# Reading a nanobody interface on archaeal RelE

The nanobody covers a patch of the archaeal addiction module toxin RelE where a strand near the N terminus lies beside a helical surface. Aliphatic and aromatic side chains form the middle of the patch, with charged and polar ones around them.

Target sequence: MYNLDIKPEADKIFSKLSKKNKKQLAIIYKKIEEIRNNPEHDYKFLRTPLQSFKRVHIDKHFVLIFKIDHENEIVDIYYFDHHDKVYEWQPKE

Starting nanobody: QLQLVESGGGLVQAGGSMRLSCAASRNINTINMGWHRQAPGKQRELVAKIEDDKTDYADSVKGRFTISRDNTKNTVYLQMNSLKVEDTAVYYCAAAYYGLPLEYWGQGTQVTVSS

In silico complex, binder last:
Amino acid sequence: MYNLDIKPEADKIFSKLSKKNKKQLAIIYKKIEEIRNNPEHDYKFLRTPLQSFKRVHIDKHFVLIFKIDHENEIVDIYYFDHHDKVYEWQPKE
Amino acid sequence: QLQLVESGGGLVQAGGSMRLSCAASRNINTINMGWHRQAPGKQRELVAKIEDDKTDYADSVKGRFTISRDNTKNTVYLQMNSLKVEDTAVYYCAAAYYGLPLEYWGQGTQVTVSS
Repeated sequence: MYNLDIKPEADKIFSKLSKKNKKQLAIIYKKIEEIRNNPEHDYKFLRTPLQSFKRVHIDKHFVLIFKIDHENEIVDIYYFDHHDKVYEWQPKE
Repeated sequence: QLQLVESGGGLVQAGGSMRLSCAASRNINTINMGWHRQAPGKQRELVAKIEDDKTDYADSVKGRFTISRDNTKNTVYLQMNSLKVEDTAVYYCAAAYYGLPLEYWGQGTQVTVSS
């Protein structure tokens, strides 16, 4: 199982969800565990200009954005938002 | 990676008190945390856990130990009162992201209760 790194922006989002929607947060962490156990799965990429990021759906209308570092065996979690807002996201760094 | 660091252990006389601290390397708002202990020759056992504002304790420590947290310091505490020689153990901080089994463990801190 790959290690987990939650980037600061995603960490802030998840901290807010712990107050607002614990059920959704639990679903997100369950999906993250699935990704960590299946890192070789052919996950879909976002389109340009975010094409370096992979995504999965959460609750039909939300998207979890991540990368997989196969060399270091790490799943890096970057962002979570409604699918209509994802391409407004400006990745930090 | 989430990291946990225990502190506050040491030597204490029976009947005494001690407070353990566990500092997390990130926000604990999304994390369930607890304390486990392992005495020599025994299996590791749950001592106390805190999930949101709900606490739970092993029967052997109820009424003597109190778990608490300070989200502003990303720290969980174990206040241990009325200590007994049988409380002698290495105490471990443990954590899990909400909805998942325990995955993250501290290095442990020794608590020794002398008669």

Residues are numbered sequentially along each chain, not by an antibody scheme. Nothing here is assayed: the structures are predicted, and a model's rating of each interface decides the outcome.

In the starting design, CDR1 uses R26 to form a salt bridge with target D5, N29 to hydrogen-bond to target S15, and T30 to nestle among target F14, S15, L25 and Y29. D52 in CDR2 pairs with target K22. In CDR3, Y97, Y98 and L100 gather around target Y29, while E103 pairs with target R36. Each mutant is made from, and compared with, the best design so far, called the incumbent.

## The polar rim

The first mutant combines D52W in CDR2 with L100Q and Y104Q in CDR3, and is predicted to weaken binding. Tryptophan cannot replace the salt bridge to target K22, and glutamine is more polar than the leucine that lies against target Y29 and E33. Binder Y104 only grazes target L4 and R36. The mutant has no reliable placement on RelE, and no one substitution can be blamed.

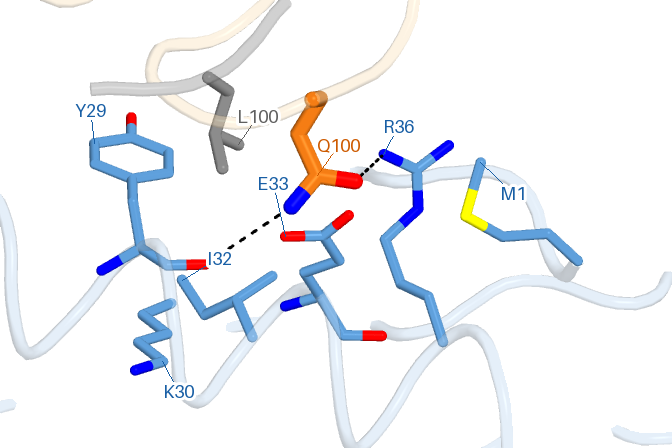
L100Q is shown with the old side chain in gray, the new one in orange, and target residues including Y29, E33 and R36 in blue. The close-ups each come from a single predicted structure, whose polar contacts are dashed; the text follows the consensus of the predictions, so the two can differ.

P101S in CDR3 leaves predicted binding about the same. Proline just brushes target E33, and serine makes no lasting contact, so little is lost or gained. The starting design remains the incumbent.

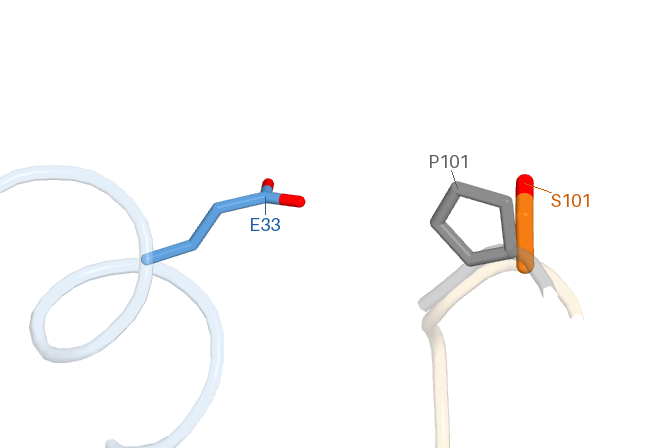
P101S is shown beside target E33.

N29D in CDR1 is predicted to strengthen binding. Aspartate keeps the hydrogen bond to target S15 and also settles against that residue. It has nearly the shape of asparagine, and its charged carboxylate may be a better acceptor for the serine hydroxyl. This mutant becomes the incumbent.

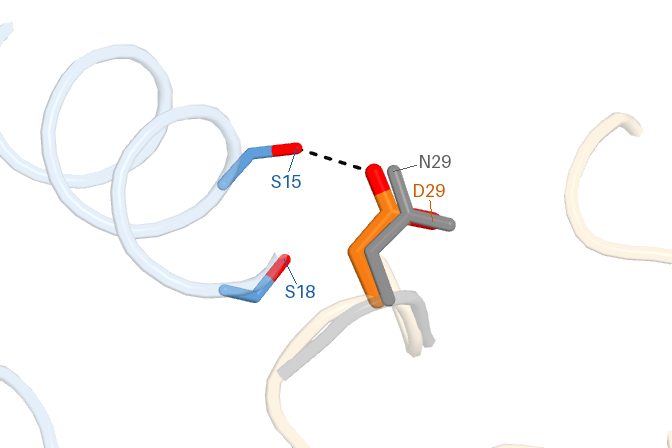
N29D appears with target S15 and S18.

## The loops around target Y29

Y98G in CDR3 is predicted to weaken binding greatly. The tyrosine rests on target K22, A26 and Y29, and without it the model finds no dependable arrangement. Glycine both removes the ring and loosens the backbone, and either effect could matter.

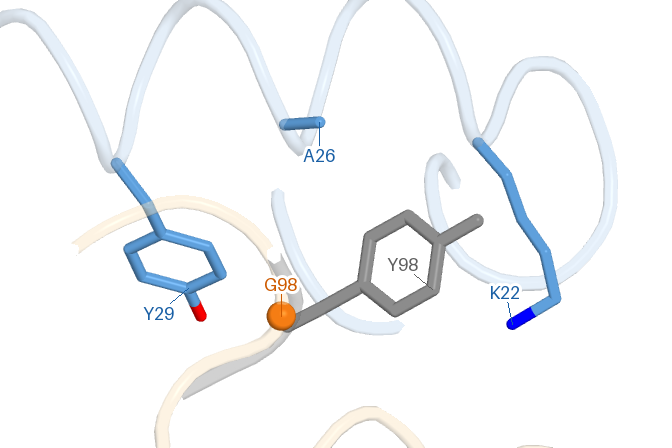
Y98G is overlaid on the incumbent's pose, with target K22, A26 and Y29.

Further along CDR3, L102Q is predicted to weaken binding. Neither side chain touches the target consistently, and the only gain is a contact between binder T30 and target S15. The contacts do not explain this result.

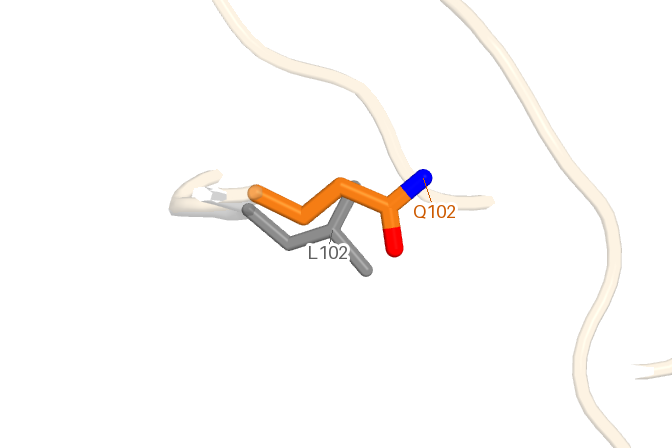
L102Q is shown with no target residue near enough to draw.

Together, D29N, Y98F and E103D are predicted to weaken binding sharply. Each looks conservative, but the first undoes the earlier gain at target S15, the second removes the hydroxyl from the ring beside target K22, A26 and Y29, and the third shortens the acid reaching target R36. The new pose is uncertain, and their effects cannot be separated.

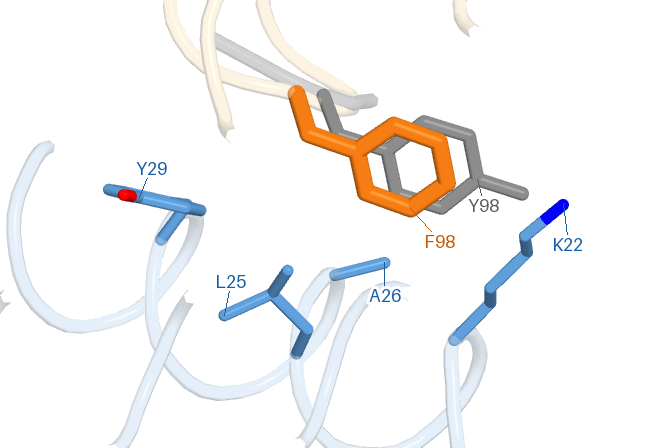
Y98F appears with target K22, L25, A26 and Y29.

The mutant carrying D29Y, D52N and Y97W is predicted to bind far more weakly. Both acids facing target S15 and K22 are gone, and a larger ring replaces the tyrosine fitted against target L4, I6 and Y29. Lost charge and crowding are plausible causes, though there is no trustworthy pose in which to check them.

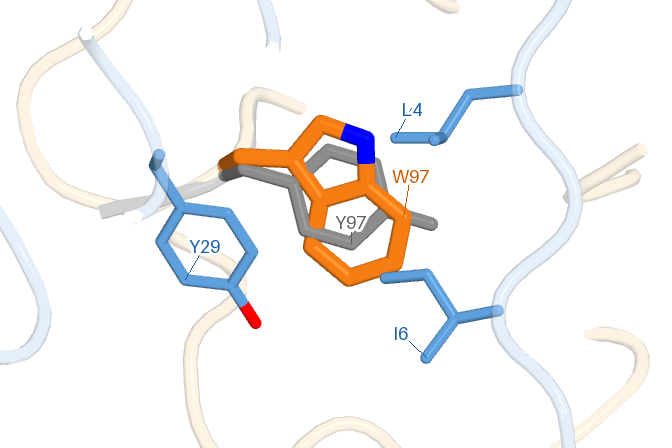
Y97W is overlaid on the incumbent's pose, with target L4, I6 and Y29.

Combining N27R in CDR1 with L100Y and Y104K brings a large predicted weakening. Binder N27 lightly touches target D11 and S15, Y104 skims target L4 and R36, and L100 lies against target Y29 and E33. The mutant cannot be placed with confidence. Two added positive charges may suit this lysine-rich target poorly, or tyrosine may be too bulky at binder position 100.

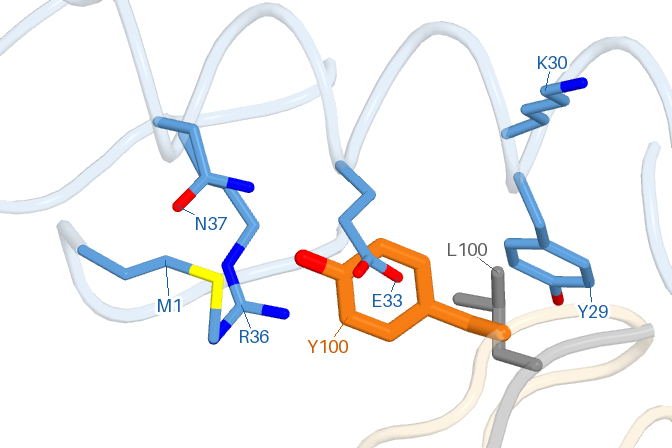
L100Y is overlaid on the incumbent's pose, near target Y29, K30, E33 and R36.

Y98L, E103F and Y104V, all in CDR3, are jointly predicted to weaken binding severely. They take away the ring against target Y29, the salt bridge to target R36 and a ring that only skirts the target. No clear pose emerges, which suggests that hydrophobic side chains alone cannot stand in for the original shapes and charge.

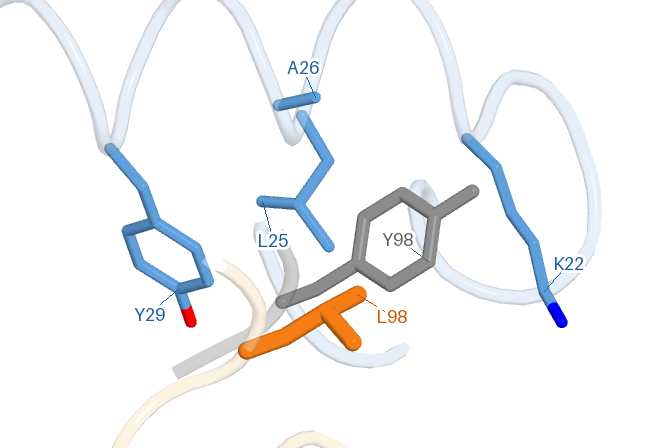
Y98L appears with target K22, L25, A26 and Y29.

With T30Q, Y97S and Y98V, predicted binding is much weaker. All three original residues touch target Y29, and binder T30 also hydrogen-bonds to it. Glutamine may be too long for the niche beside target F14 and L25, while serine and valine cover less surface than tyrosines. The model leaves the new contacts unresolved.

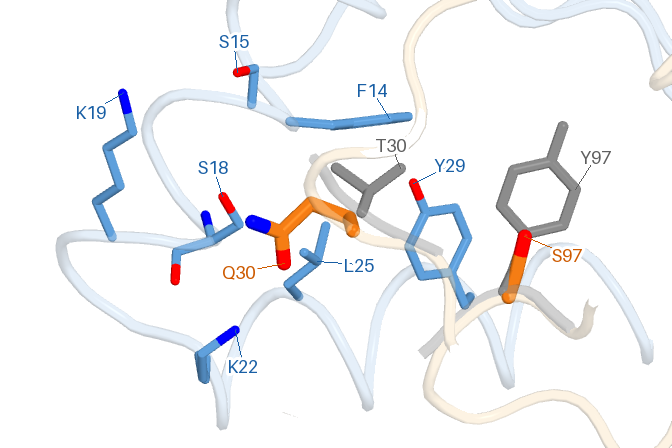
T30Q and Y97S are overlaid on the incumbent's pose, near target F14, S15, L25 and Y29.

Y98R alone is predicted to weaken binding greatly. It exchanges the ring on target K22, A26 and Y29 for a flexible, positive side chain, and yields no convincing pose. Repulsion from target K22 could contribute, but glycine also fares badly here, so loss of the tyrosine is the simpler shared explanation. The incumbent still carries only N29D.

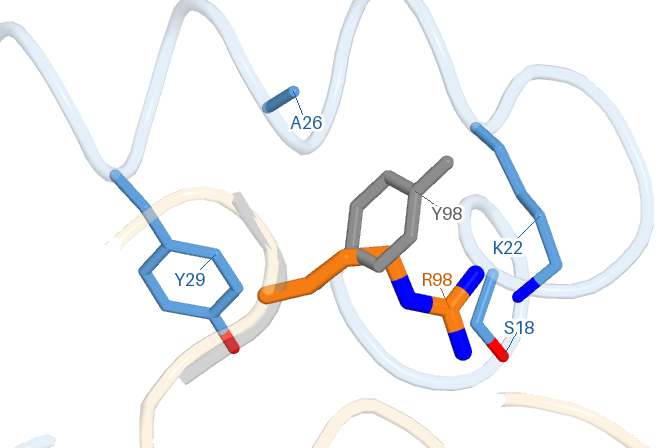
Y98R is overlaid on the incumbent's pose, with target S18, K22, A26 and Y29.

## CDR3 between strand and helix

The adjacent substitutions L100V, P101S and L102Q are predicted to strengthen binding greatly. Valine keeps leucine's contact with target Y29 but leans on target R36 in place of E33. Binder positions 101 and 102, previously without stable contacts, now both engage. S101 hydrogen-bonds to target E33 through backbone and side chain, and also to target R36. Q102 lies against target N3 and hydrogen-bonds to the backbone of target L4.

Elsewhere, binder R26 gains contact with target P8 and D11, and binder Q1 shifts from target N3 to D5. Binder D29 and D52 lose some packing but keep their polar bonds. Alone, P101S was neutral in the starting design and L102Q was unfavorable, so the substitutions may cooperate, perhaps because the smaller valine lets the loop reseat. L100V is never tested alone, however. All three join N29D in the new incumbent.

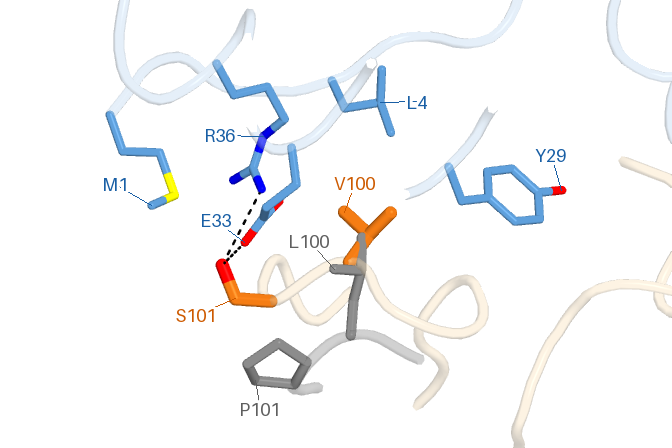
L100V and P101S are shown with the old binder overlaid on the new pose, near target L4, Y29, E33 and R36.

Repeated in this background, Y98G is again predicted to weaken binding sharply. The tyrosine now only grazes target Y29, as does the glycine, so direct contact explains little. Other residues shift: binder N27, Y97 and V100 lose packing against target D11, L4 and R36, respectively, while new contacts include a salt bridge from binder D29 to target K19. Y98 may therefore help hold the loop in shape.

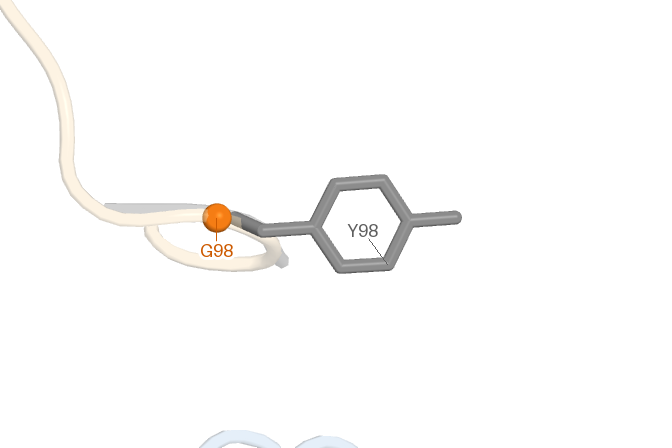
Y98G is shown with no target residue within drawing range.

## CDR1, CDR2 and the middle of CDR3

M33V in CDR1 makes no appreciable difference to predicted binding. Neither methionine nor valine holds a contact with RelE, and the substitution is not carried forward.

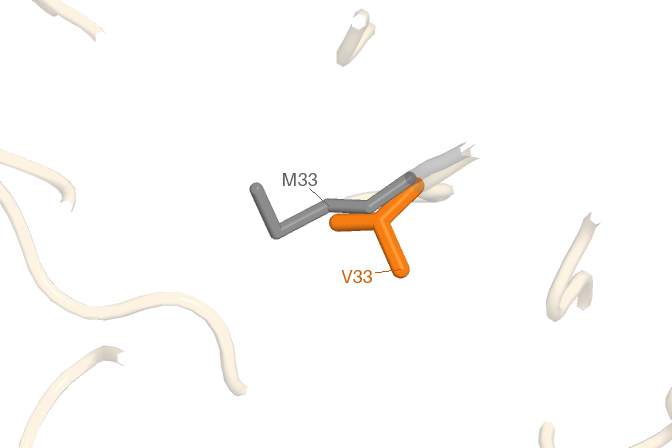
M33V is shown with no target residue close by.

D29M, D52S and Y97L together are predicted to weaken binding severely. Methionine lacks the carboxylate that bonds to target S15, serine cannot form a salt bridge with target K22, and leucine offers no flat ring to target L4, I6 and Y29. With the pose undetermined, any of these could be responsible.

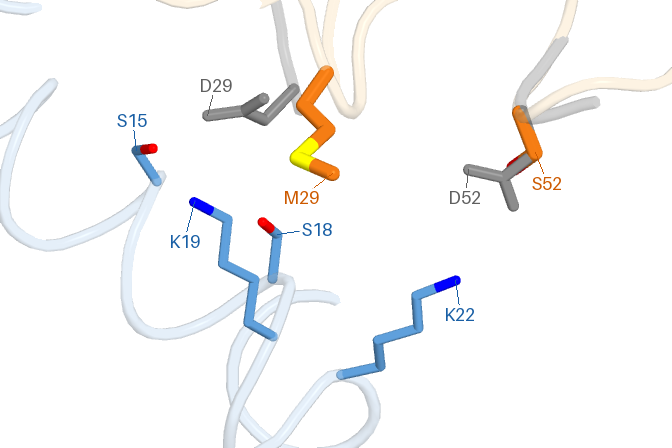
D29M and D52S are overlaid on the incumbent's pose, with target S15, S18, K19 and K22.

For M33V with Y98G and G99L, the prediction is much weaker binding. Binder position 33 stays out of steady contact, and positions 98 and 99 still only brush target Y29 and E33. Yet binder V100 loses its hold on target Y29 and R36, and binder Q1 on target D5, although binder T30 gains contacts. Y98G is damaging alone and could account for the result, leaving the effect of G99L unknown.

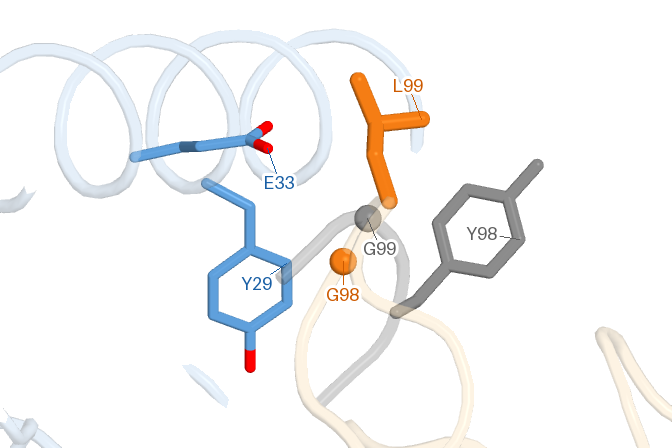
Y98G and G99L appear with target Y29 and E33.

K54R in CDR2 leaves predicted binding essentially unchanged. It preserves the positive charge at a position where neither side chain engages the target, and the incumbent stays.

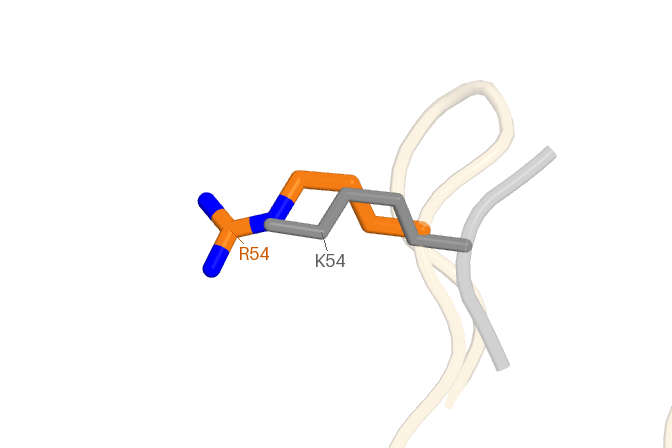
K54R is shown with no target residue near enough to include.

G99P, V100A and S101D are predicted to weaken binding by a wide margin. Proline restricts the backbone where glycine skims target E33, and alanine trims the side chain touching target Y29 and R36. Aspartate puts a negative charge where serine hydrogen-bonds to target E33, inviting repulsion. These remain inferences, since the mutant has no reliable pose.

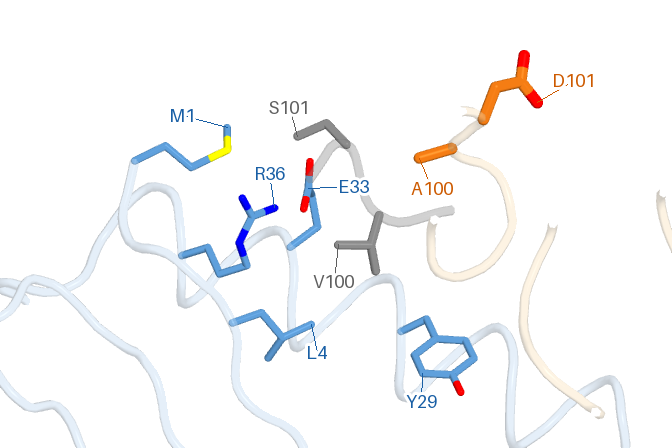
V100A and S101D are overlaid on the incumbent's pose, near target L4, Y29, E33 and R36.

## The whole interface

The best design overall carries N29D, L100V, P101S and L102Q. Its interface is modelled with confidence, and it is predicted to bind far more strongly than the starting nanobody.

Final sequence: QLQLVESGGGLVQAGGSMRLSCAASRNIDTINMGWHRQAPGKQRELVAKIEDDKTDYADSVKGRFTISRDNTKNTVYLQMNSLKVEDTAVYYCAAAYYGVSQEYWGQGTQVTVSS

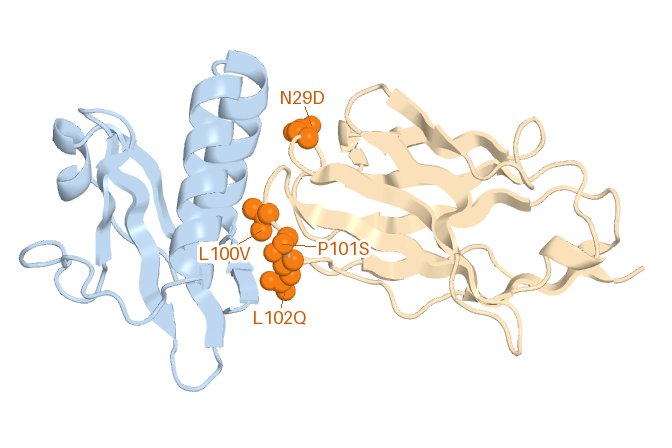
The final complex shows the target in pale blue and the binder in pale orange, with side chains that differ from the start as orange spheres.

The predictions favor a binder that surrounds target Y29 with a compact threonine at position 30, a tyrosine at 97 and a small branched residue at 100. Around that center they favor matched polar partners: binder R26 for target D5, N27 for target D11, D29 for target S15 and D52 for target K22. Of these pairings, only D29 is supported by a single substitution. The largest predicted gain comes from binder V100, S101 and Q102 as a set, which links target E33 and R36 on the helix to the backbone of the target strand.

The predictions also favor keeping binder Y98, even where it hardly contacts RelE, since every mutant that replaces it fares much worse. They disfavor L102Q on its own, and combinations that strip the acids from binder positions 29 and 52, resize Y97, or put proline and an acid into the 99–101 stretch. Modest substitutions away from the contact surface, at binder positions 33 and 54, offer no predicted benefit.